User: I have two sequences, a target and a small three-helix protein designed to bind it. The target is an autophagy-related protein from flowering plants (Mesangiospermae), perhaps one domain of it.
Target: MFFCEWLLRYLSRFCLLSKFFILISEKRQAEASRIREKYPDRIPVIVEKAERSAIPDIDKKKYLVPADLTVGQFVYVIRKRINLSAEKAIFMFVNNTLPPTASMMSTIYEAHRDEDGYLYMMYNGENTFGSSYDDMLVD
Starting binder: DVGQIIRGMKYLSRKNRKELIKILKEFRRRMEEIYRSGNATEENKRAIERWFRRKLIPFQKKVLKEEQ

This is the structural model for those sequences.
């Protein structure tokens, strides 16, 4: 724990990592801004598999969803995209919580959008949130 | 800033996060070794930093290409 913190503090001196992540953030912010301006009735969403989950990975991560689509309807889209067997469970998380399936995606977006303008969602085959990225650095 | 590095991990795919973590772990291992052996000279630290840049820069270019 202490050693991982020291490593990260040492690495922060190399502006290389910070500038790299800032560049990606700026590209995503510009993209989301253009999308929202051109398609105000669409929600830009990024979907990823939970860390250490056995559920199938997804090949397409960026989605533009209708603002009035429900969370449950979007979960169904993701099930079909990963070709998940009907007997297998899937849980979609936003900010470490399960949103109500009846909620509109626009409601979730307004409450939980990232500063870069995307809504980030994570899916798992189990009703548990994946480990934090800090845990990956601890080893 | 440590927070910026941690928050930045969300931009990486699971595969790319694993690759970056491998590079960071090897950097840690090399730095630990020179401190443990009493050889933490500026020359030795700079050599490890040069190795780190040689690994990190190609990784960053690959990720940026995928982002487009």
């Amino acid at each position: 724990m202490f050693f991982c913190e020291w490593l990260l503090r040492y690495l922060s001196r190399f502006c290389l990592l910070s500038k790299f992540f800032i560049l990606i953030s700026e590209k995503r912010q510009a993209e989301a801004s253009r999308i929202r301006e051109k398609y105000p009735d669409r929600i830009p969403v990024i979907v990823e598999k939970a860390e250490r989950s056995a559920i199938p990975d997804i090949d397409k991560k960026k989605y533009l969803v209708p603002a009035d689509l429900t969370v449950g309807q979007f979960v169904y889209v993701i099930r079909k995209r990963i070709n998940l067997s009907a007997e297998k469970a899937i849980f979609m998380f936003v900010n470490n919580t399960l949103p109500p399936t009846a909620s509109m995606m626009s409601t979730i977006y307004e409450a939980h959008r990232d500063e870069d303008g995307y809504l980030y969602m994570m899916y798992n085959g189990e009703n548990t949130f994946g480990s934090s990225y800090d845990d990956m650095l601890v080893d | 800033d440590v927070g910026q590095i941690i928050r930045g991990m969300k931009y990486l795919s699971r595969k790319n996060r694993k690759e970056l973590i491998k590079i960071l772990k090897e950097f840690r291992r090399r730095m630990e070794e020179i401190y443990r052996s009493g050889n933490a000279t500026e020359e030795n630290k700079r050599a490890i930093e040069r190795w780190f840049r040689r690994k990190l820069i190609p990784f960053q270019k690959k990720v940026l290409k995928e982002e487009q």
Which part of the target does the binder face?

Expert: Mostly the target's first helices, from Phe3 to Arg28, a greasy surface rich in Leu and Phe. Around it lie charged patches: Glu48, Lys49 and Glu51, then Lys61 and Lys62, then the acidic loop at Asp114 and Asp116. Tyr133, Met136 and the chain end at Asp139 complete the site. In the starting model, binder residues Phe27, Phe52, Leu56 and Leu64 cover the greasy part, while Lys10, Arg17 and Glu67 pair with charges. The effects I describe all rest on how a structure prediction model scores the interface; the structures are computed too, and nothing is measured.

User: Start with I6K and K25S together. Position 6 is in helix 1 and position 25 in helix 2. What do they do?

Expert: This mutant ranks level with the baseline, so the baseline stays. Ile6 sits against the target's Leu8, whereas Lys6 lies against Leu137. Lys25 forms a salt bridge with the target's Asp139, and Ser25 makes no lasting contact. The contacts don't explain why losing that charge pair costs nothing overall.

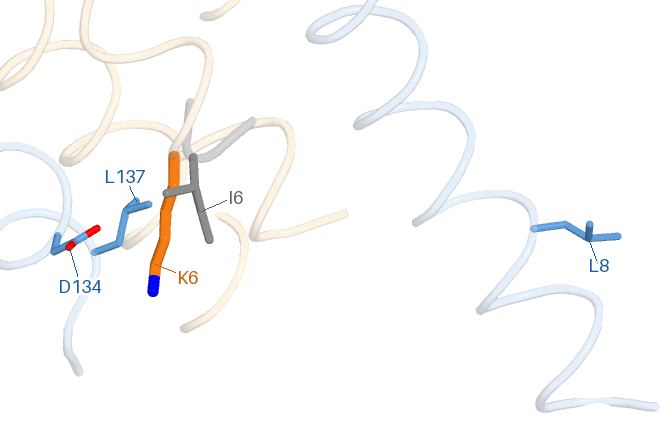
I6K, with the old side chain in gray, the new one in orange and the target's Leu8, Asp134 and Leu137 in blue. The close-ups each come from a single predicted structure, whose polar contacts are dashed; the description keeps to bonds found in a majority of the models.

User: What about E32N in helix 2 with Q60M in helix 3?

Expert: The calculation sees no real difference, and neither change is kept. Glu32 rests on the target's Phe3; Asn32 only grazes Trp6. The Gln60 side chain hydrogen-bonds to the backbone of the target's Leu16 and lies on Phe20. Met60 gives up the hydrogen bond but touches both residues, so its greasy contact may make up for the lost polar one.

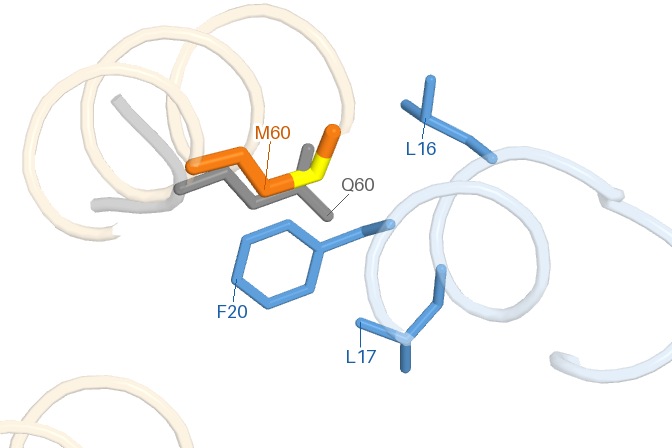
Q60M beside the target's Leu16, Leu17 and Phe20.

User: Next, V2A near the start of helix 1, and S13D in the loop between helices 1 and 2?

Expert: This pair is favored by the calculation and becomes the new baseline. Val2 touches the target's Leu8 and Arg9, and the smaller Ala2 keeps only Leu8. Residue 13 stays at the edge of the target's Lys61 before and after. A negative Asp near a positive Lys is a plausible source of the gain, but the two changes are not separated.

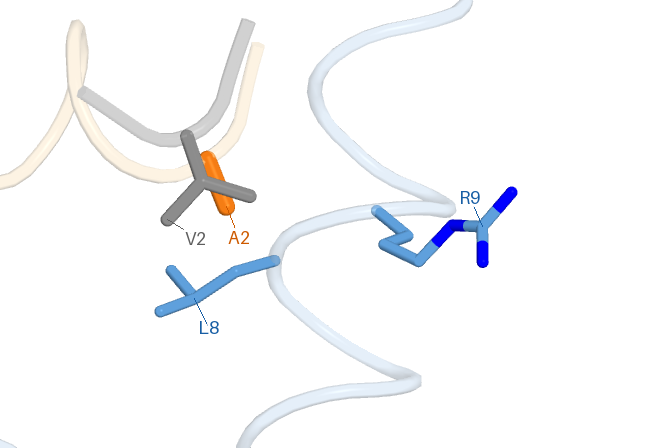
V2A beside the target's Leu8 and Arg9.

User: From that baseline, how do R53N and E67Y fare, both in helix 3?

Expert: The mutant ranks lower, so both are dropped. Glu67 forms salt bridges with the target's Arg28 and Lys62 and lies along Ile24 and Lys27; Tyr67 merely brushes Lys27. Arg53 has only light contact with Phe14 and Leu16, and Asn53 keeps just a trace of the latter. Losing a negative charge among positive ones probably hurts, though R53N may contribute.

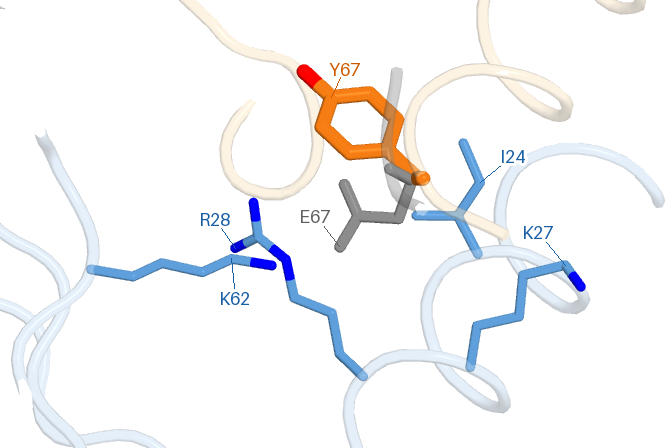
E67Y beside the target's Ile24, Lys27, Arg28 and Lys62.

User: And K10A in helix 1 with R53Y?

Expert: A large predicted loss; the baseline is unchanged. Lys10 forms a salt bridge with the target's Asp114, while Ala10 touches Tyr133 instead. Tyr53 settles firmly on Phe14 and Leu16, yet that added contact doesn't rescue the mutant. The missing positive charge opposite Asp114 is a likely factor, but the pair can't be split.

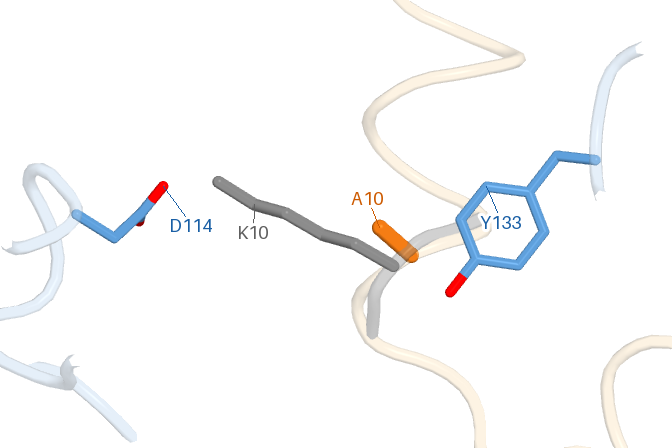
K10A beside the target's Asp114 and Tyr133.

User: Suppose position 10 gets a larger greasy residue: K10L, together with K25G?

Expert: That is also disfavored by the calculation, though less severely. Leu10 lies on the target's Tyr133 and Met136 but, like Ala10, cannot pair with Asp114. Lys25, which touches Leu137 in this baseline, becomes a Gly with no steady contact. The lost charge at position 10 again fits the result, with K25G as a possible contributor.

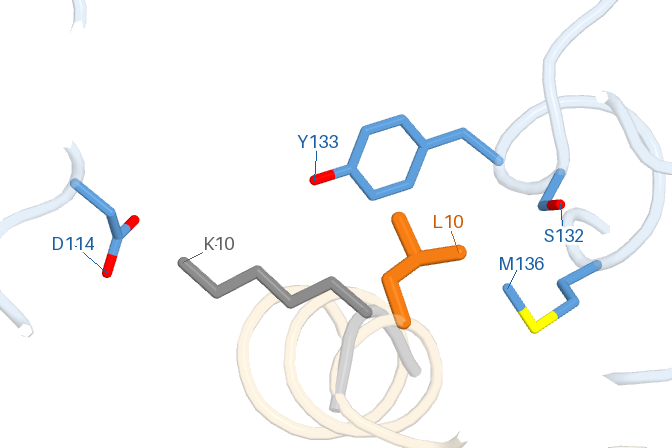
K10L beside the target's Asp114, Ser132, Tyr133 and Met136.

User: Then R28H in helix 2 and K45V in helix 3?

Expert: No predicted change, and neither is carried forward. Arg28 lies on the target's Leu7 and forms a salt bridge with Asp139; His28 keeps the first contact and loses the second. Residue 45 only skims Tyr10 either way. Pairing with Asp139 seems to count for little here, as it did with K25S.

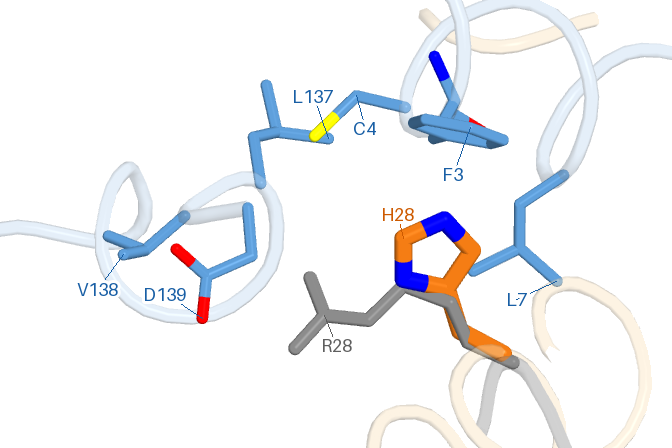
R28H beside the target's Phe3, Cys4, Leu7, Leu137, Val138 and Asp139.

User: What do K25Q and L64E do?

Expert: The mutant ranks lower and the baseline holds. Gln25 has only loose contact with the target's Leu137, Val138 and Asp139. Leu64, in helix 3, covers Phe20 and Leu23, but Glu64 reaches only Phe20. A charged side chain is a poor match for that greasy spot, which may be the main problem, although K25Q is not ruled out.

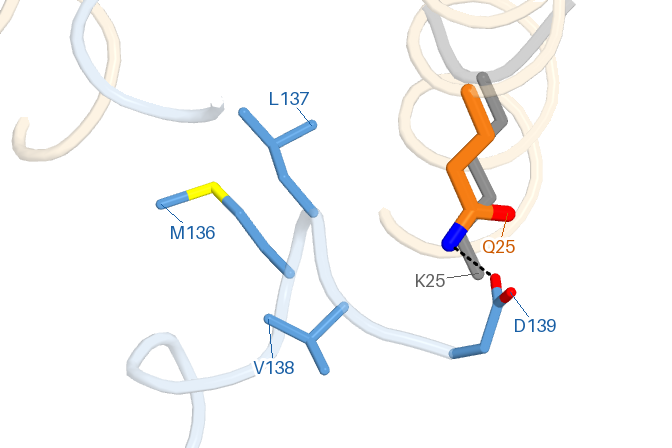
K25Q beside the target's Met136, Leu137, Val138 and Asp139.

User: Position 32 again, as E32A, with K45R?

Expert: It ranks about even with the baseline, which stays. Glu32 now only grazes the target's Phe3, and Ala32 makes no steady contact. Arg45 skims Tyr10 just as Lys45 does. Both positions are at the fringe of the interface, so there is little contact to lose.

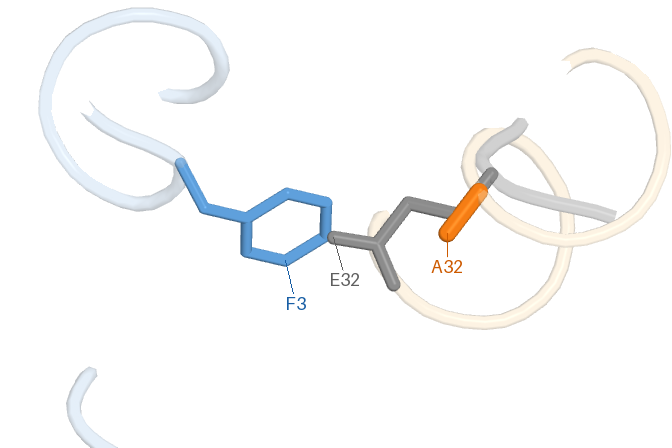
E32A beside the target's Phe3.

User: How about Y35R in helix 2 and R53P within helix 3?

Expert: Again the ranking hardly moves, and nothing is kept. Residue 35 has no steady contact with the target as Tyr or as Arg. Pro53 gives up Arg53's light touch on Phe14 and Leu16. Proline usually disturbs a helix, and the contacts don't show why it is tolerated here.

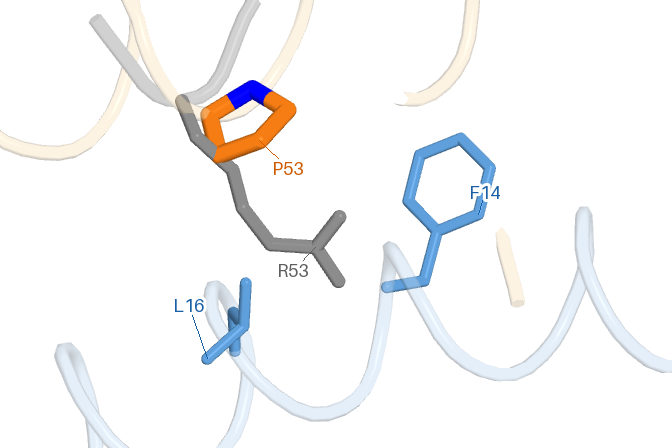
R53P beside the target's Phe14 and Leu16.

User: Now Y11R at the end of helix 1 and R14N at the start of helix 2?

Expert: A predicted gain, so both enter the baseline. Tyr11 lies among the target's Phe21, Ile24, Ser25 and Arg28. Arg11 leaves most of that, keeps its backbone hydrogen bond to Arg28, and forms salt bridges with Asp114, Glu115 and Asp116. Arg14 pairs with Asp57 but sits close to the like-charged Lys49; Asn14 instead hydrogen-bonds to Glu48 and to the backbone of Lys49. Charge seems better matched at both places, though the shares of the gain are unknown.

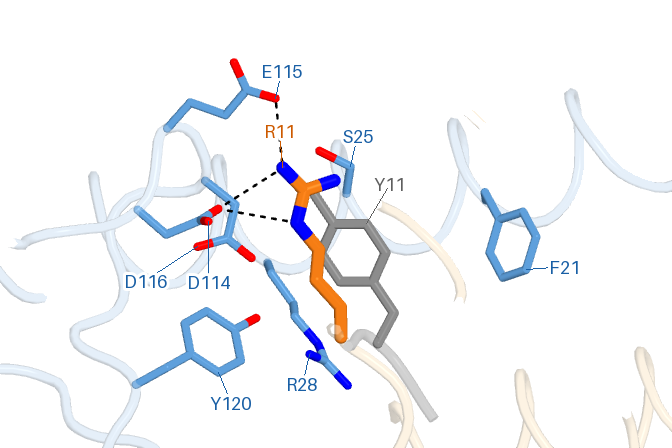
Y11R beside the target's Phe21, Ser25, Arg28, Asp114, Glu115, Asp116 and Tyr120.

User: With those in place, what of A2L and R17I?

Expert: The calculation puts this mutant far below the baseline, and the modelled pose shifts. Leu2 loses Ala2's contact with the target's Leu8. Arg17, in helix 2, forms a salt bridge with Glu51, whereas Ile17 touches Met136. Ile cannot answer Glu51's charge, which may matter, but the shift and the paired change blur the cause.

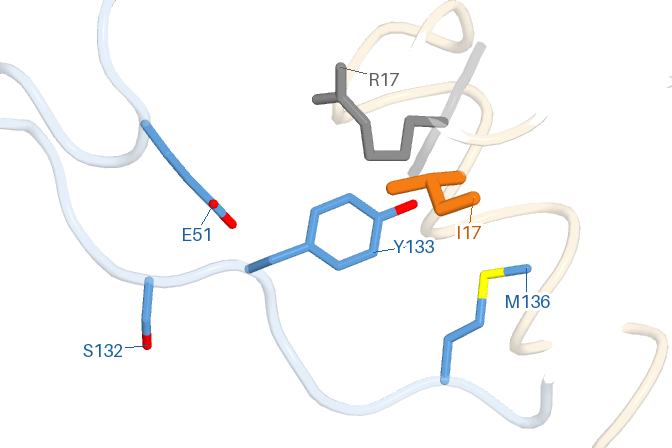
R17I beside the target's Glu51, Ser132, Tyr133 and Met136.

User: Try tyrosine at two greasy positions, L12Y in the loop and L56Y in helix 3?

Expert: A large predicted loss, and the baseline stands. Leu12 lies on the target's Phe20 and Phe21, and Leu56 on Leu16 and Leu17. With both as Tyr, the model no longer places the binder reliably, so the new contacts can't be read. Tyr is bulkier and more polar than Leu, and one or both sites may not accept that.

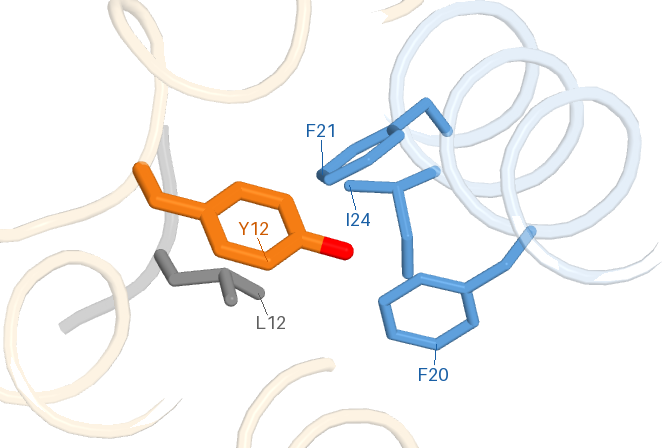
L12Y beside the target's Phe20, Phe21 and Ile24.

User: Does a positive charge work at position 14, as N14K with Q60M?

Expert: This one ranks lower and is not kept. Lys14 retains the backbone hydrogen bond to the target's Glu48, but loses the side-chain ones and sits near Lys49. Met60 again trades its hydrogen bond for contact with Leu16. Like charges at position 14 are the likelier problem, since Q60M sits in an earlier mutant that ranks level, but that is not proof.

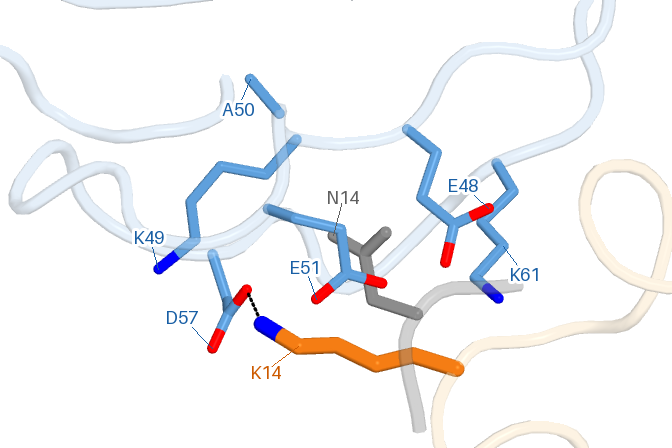
N14K beside the target's Glu48, Lys49, Ala50, Glu51, Asp57 and Lys61.

User: And the opposite charge, N14E, with Q60N?

Expert: Also disfavored by the calculation; Asn14 and Gln60 remain. Glu14 loses all of Asn14's hydrogen bonds and comes close to the target's Asp57, another negative charge. Asn60 still touches Phe20 but no longer bonds to Leu16's backbone. The repulsion at position 14 may weigh most, but either change could be responsible.

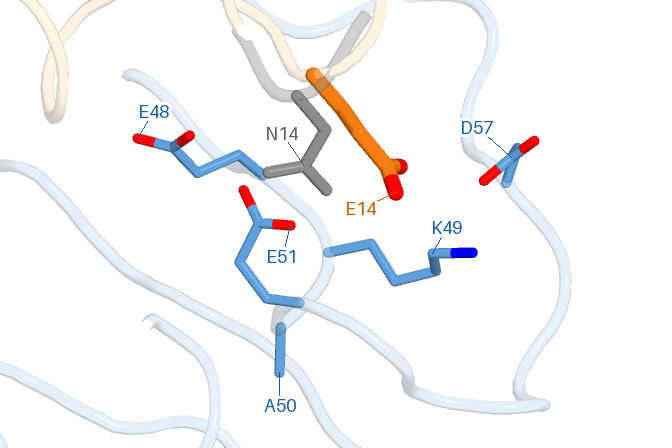
N14E beside the target's Glu48, Lys49, Ala50, Glu51 and Asp57.

User: What about M9W in helix 1 and L64S in helix 3?

Expert: The mutant ranks far lower, and the model loses a dependable placement. Met9 touches the target's Phe21 and Met136, and Leu64 covers Phe20 and Leu23. Trp may be too large for the first site and Ser too small and polar for the second, but without a trustworthy pose the contacts can't say which matters.

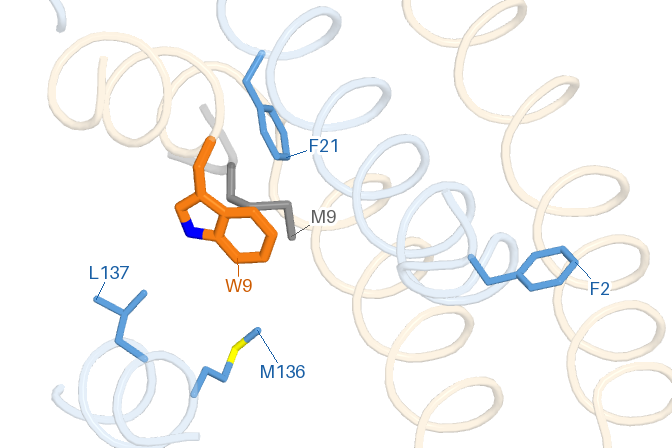
M9W beside the target's Phe2, Phe21, Met136 and Leu137.

User: Next, R11K together with K18R in helix 2?

Expert: This mutant ranks higher, and both changes join the baseline. Lys11 keeps the backbone hydrogen bond to the target's Arg28 and the salt bridges with Asp114 and Asp116, giving up only the one with Glu115. Lys18 hardly reaches Glu51, while Arg18 forms a salt bridge with it. That new charge pair may outweigh the lost one, though the changes are untested apart.

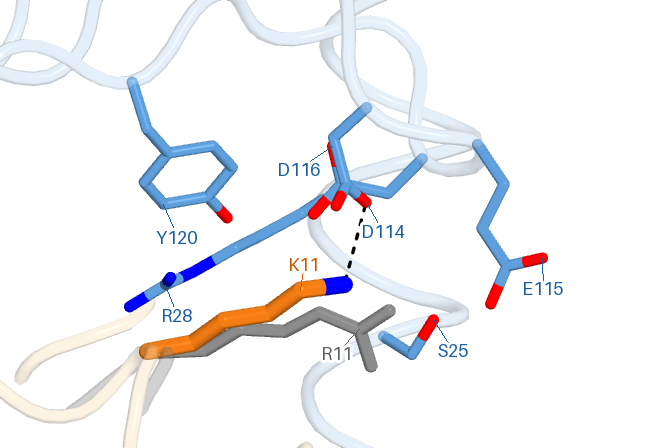
R11K beside the target's Ser25, Arg28, Asp114, Glu115, Asp116 and Tyr120.

User: Then G8Y in helix 1, with E67Y once more?

Expert: A large predicted loss, so neither stays. Tyr8 gains contact with the target's Phe21, which Gly8 only grazes. Tyr67 lies on Ile24 and Arg28 and hydrogen-bonds to Arg28, but the salt bridges with Arg28 and Lys62 are gone. Losing Glu67's charge is a likely part of it, and the added bulk at position 8 may be another.

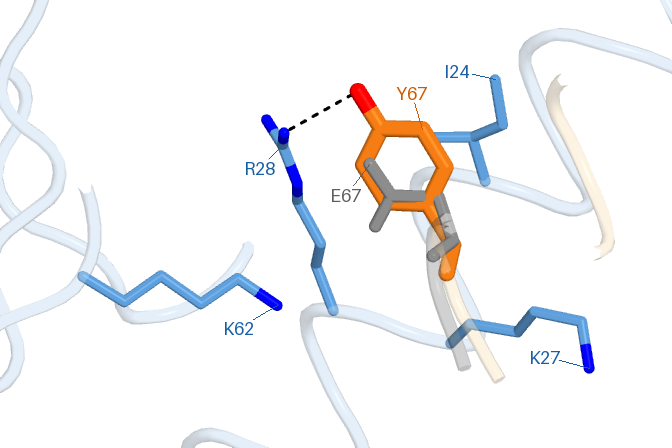
E67Y beside the target's Ile24, Lys27, Arg28 and Lys62.

User: And Q4L with M9K, both in helix 1?

Expert: It ranks lower, and the baseline stands. Leu4 keeps Gln4's contact with the target's Ile22 and adds Ser18. Met9 lies on Phe21 and Leu137, but Lys9 only skims them. A charged residue suits that greasy spot poorly, so M9K is the likelier cause, though not an isolated one.

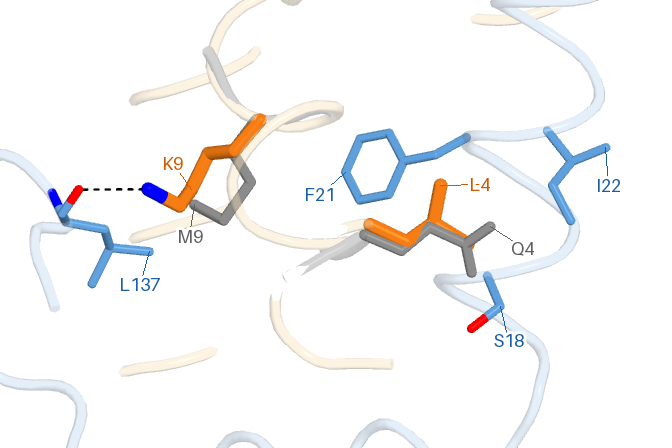
M9K and Q4L beside the target's Ser18, Phe21, Ile22 and Leu137.

User: So where does the design end up?

Expert: The last baseline is the best of all, and it ranks far higher than the start. It carries V2A, Y11K, S13D, R14N and K18R.
Final binder: DAGQIIRGMKKLDNKNRRELIKILKEFRRRMEEIYRSGNATEENKRAIERWFRRKLIPFQKKVLKEEQ

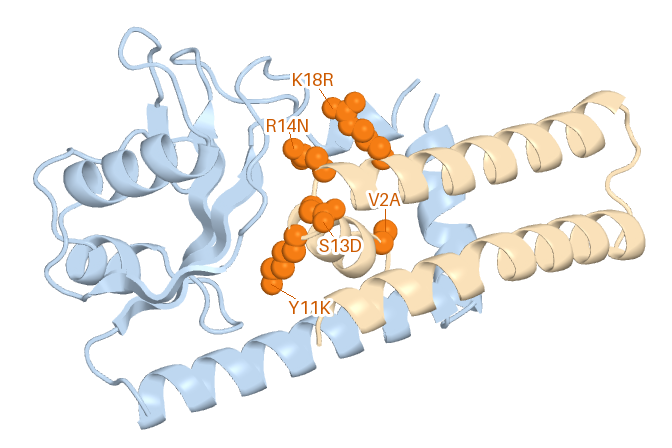
The whole final complex, with the target in pale blue, the binder in pale orange and the side chains that differ from the start as orange spheres.

User: What does this target want from a binder?

Expert: The predictions favor a greasy core with matched charges around it. In the final model, Phe27, Phe52, Leu56 and Leu64 cover the target's Leu and Phe residues, with Leu12 and Met9 beside Phe21. Every mutant that alters position 9, 12, 56 or 64 ranks lower, so medium-sized greasy side chains look safest there, and charge, extra bulk or added polarity looks risky.

Around that core, the predictions favor a positive residue at 11 facing Asp114 and Asp116, Arg at 17 and 18 near Glu51, and Glu at 67 between Arg28 and Lys62. Position 14 seems to want a neutral, hydrogen-bonding Asn, since Lys and Glu there both appear in lower-ranked mutants. Asp13 near Lys61 comes with a gain. Lys10 is best left alone: both greasy replacements rank lower, although those tests predate the positive charge at 11.

Positions 32, 35 and 45 look tolerant, and pairing with Asp139 seems dispensable. Almost every change is tested alongside another, so these are leads to test singly, and whether any of these designs really binds is unknown.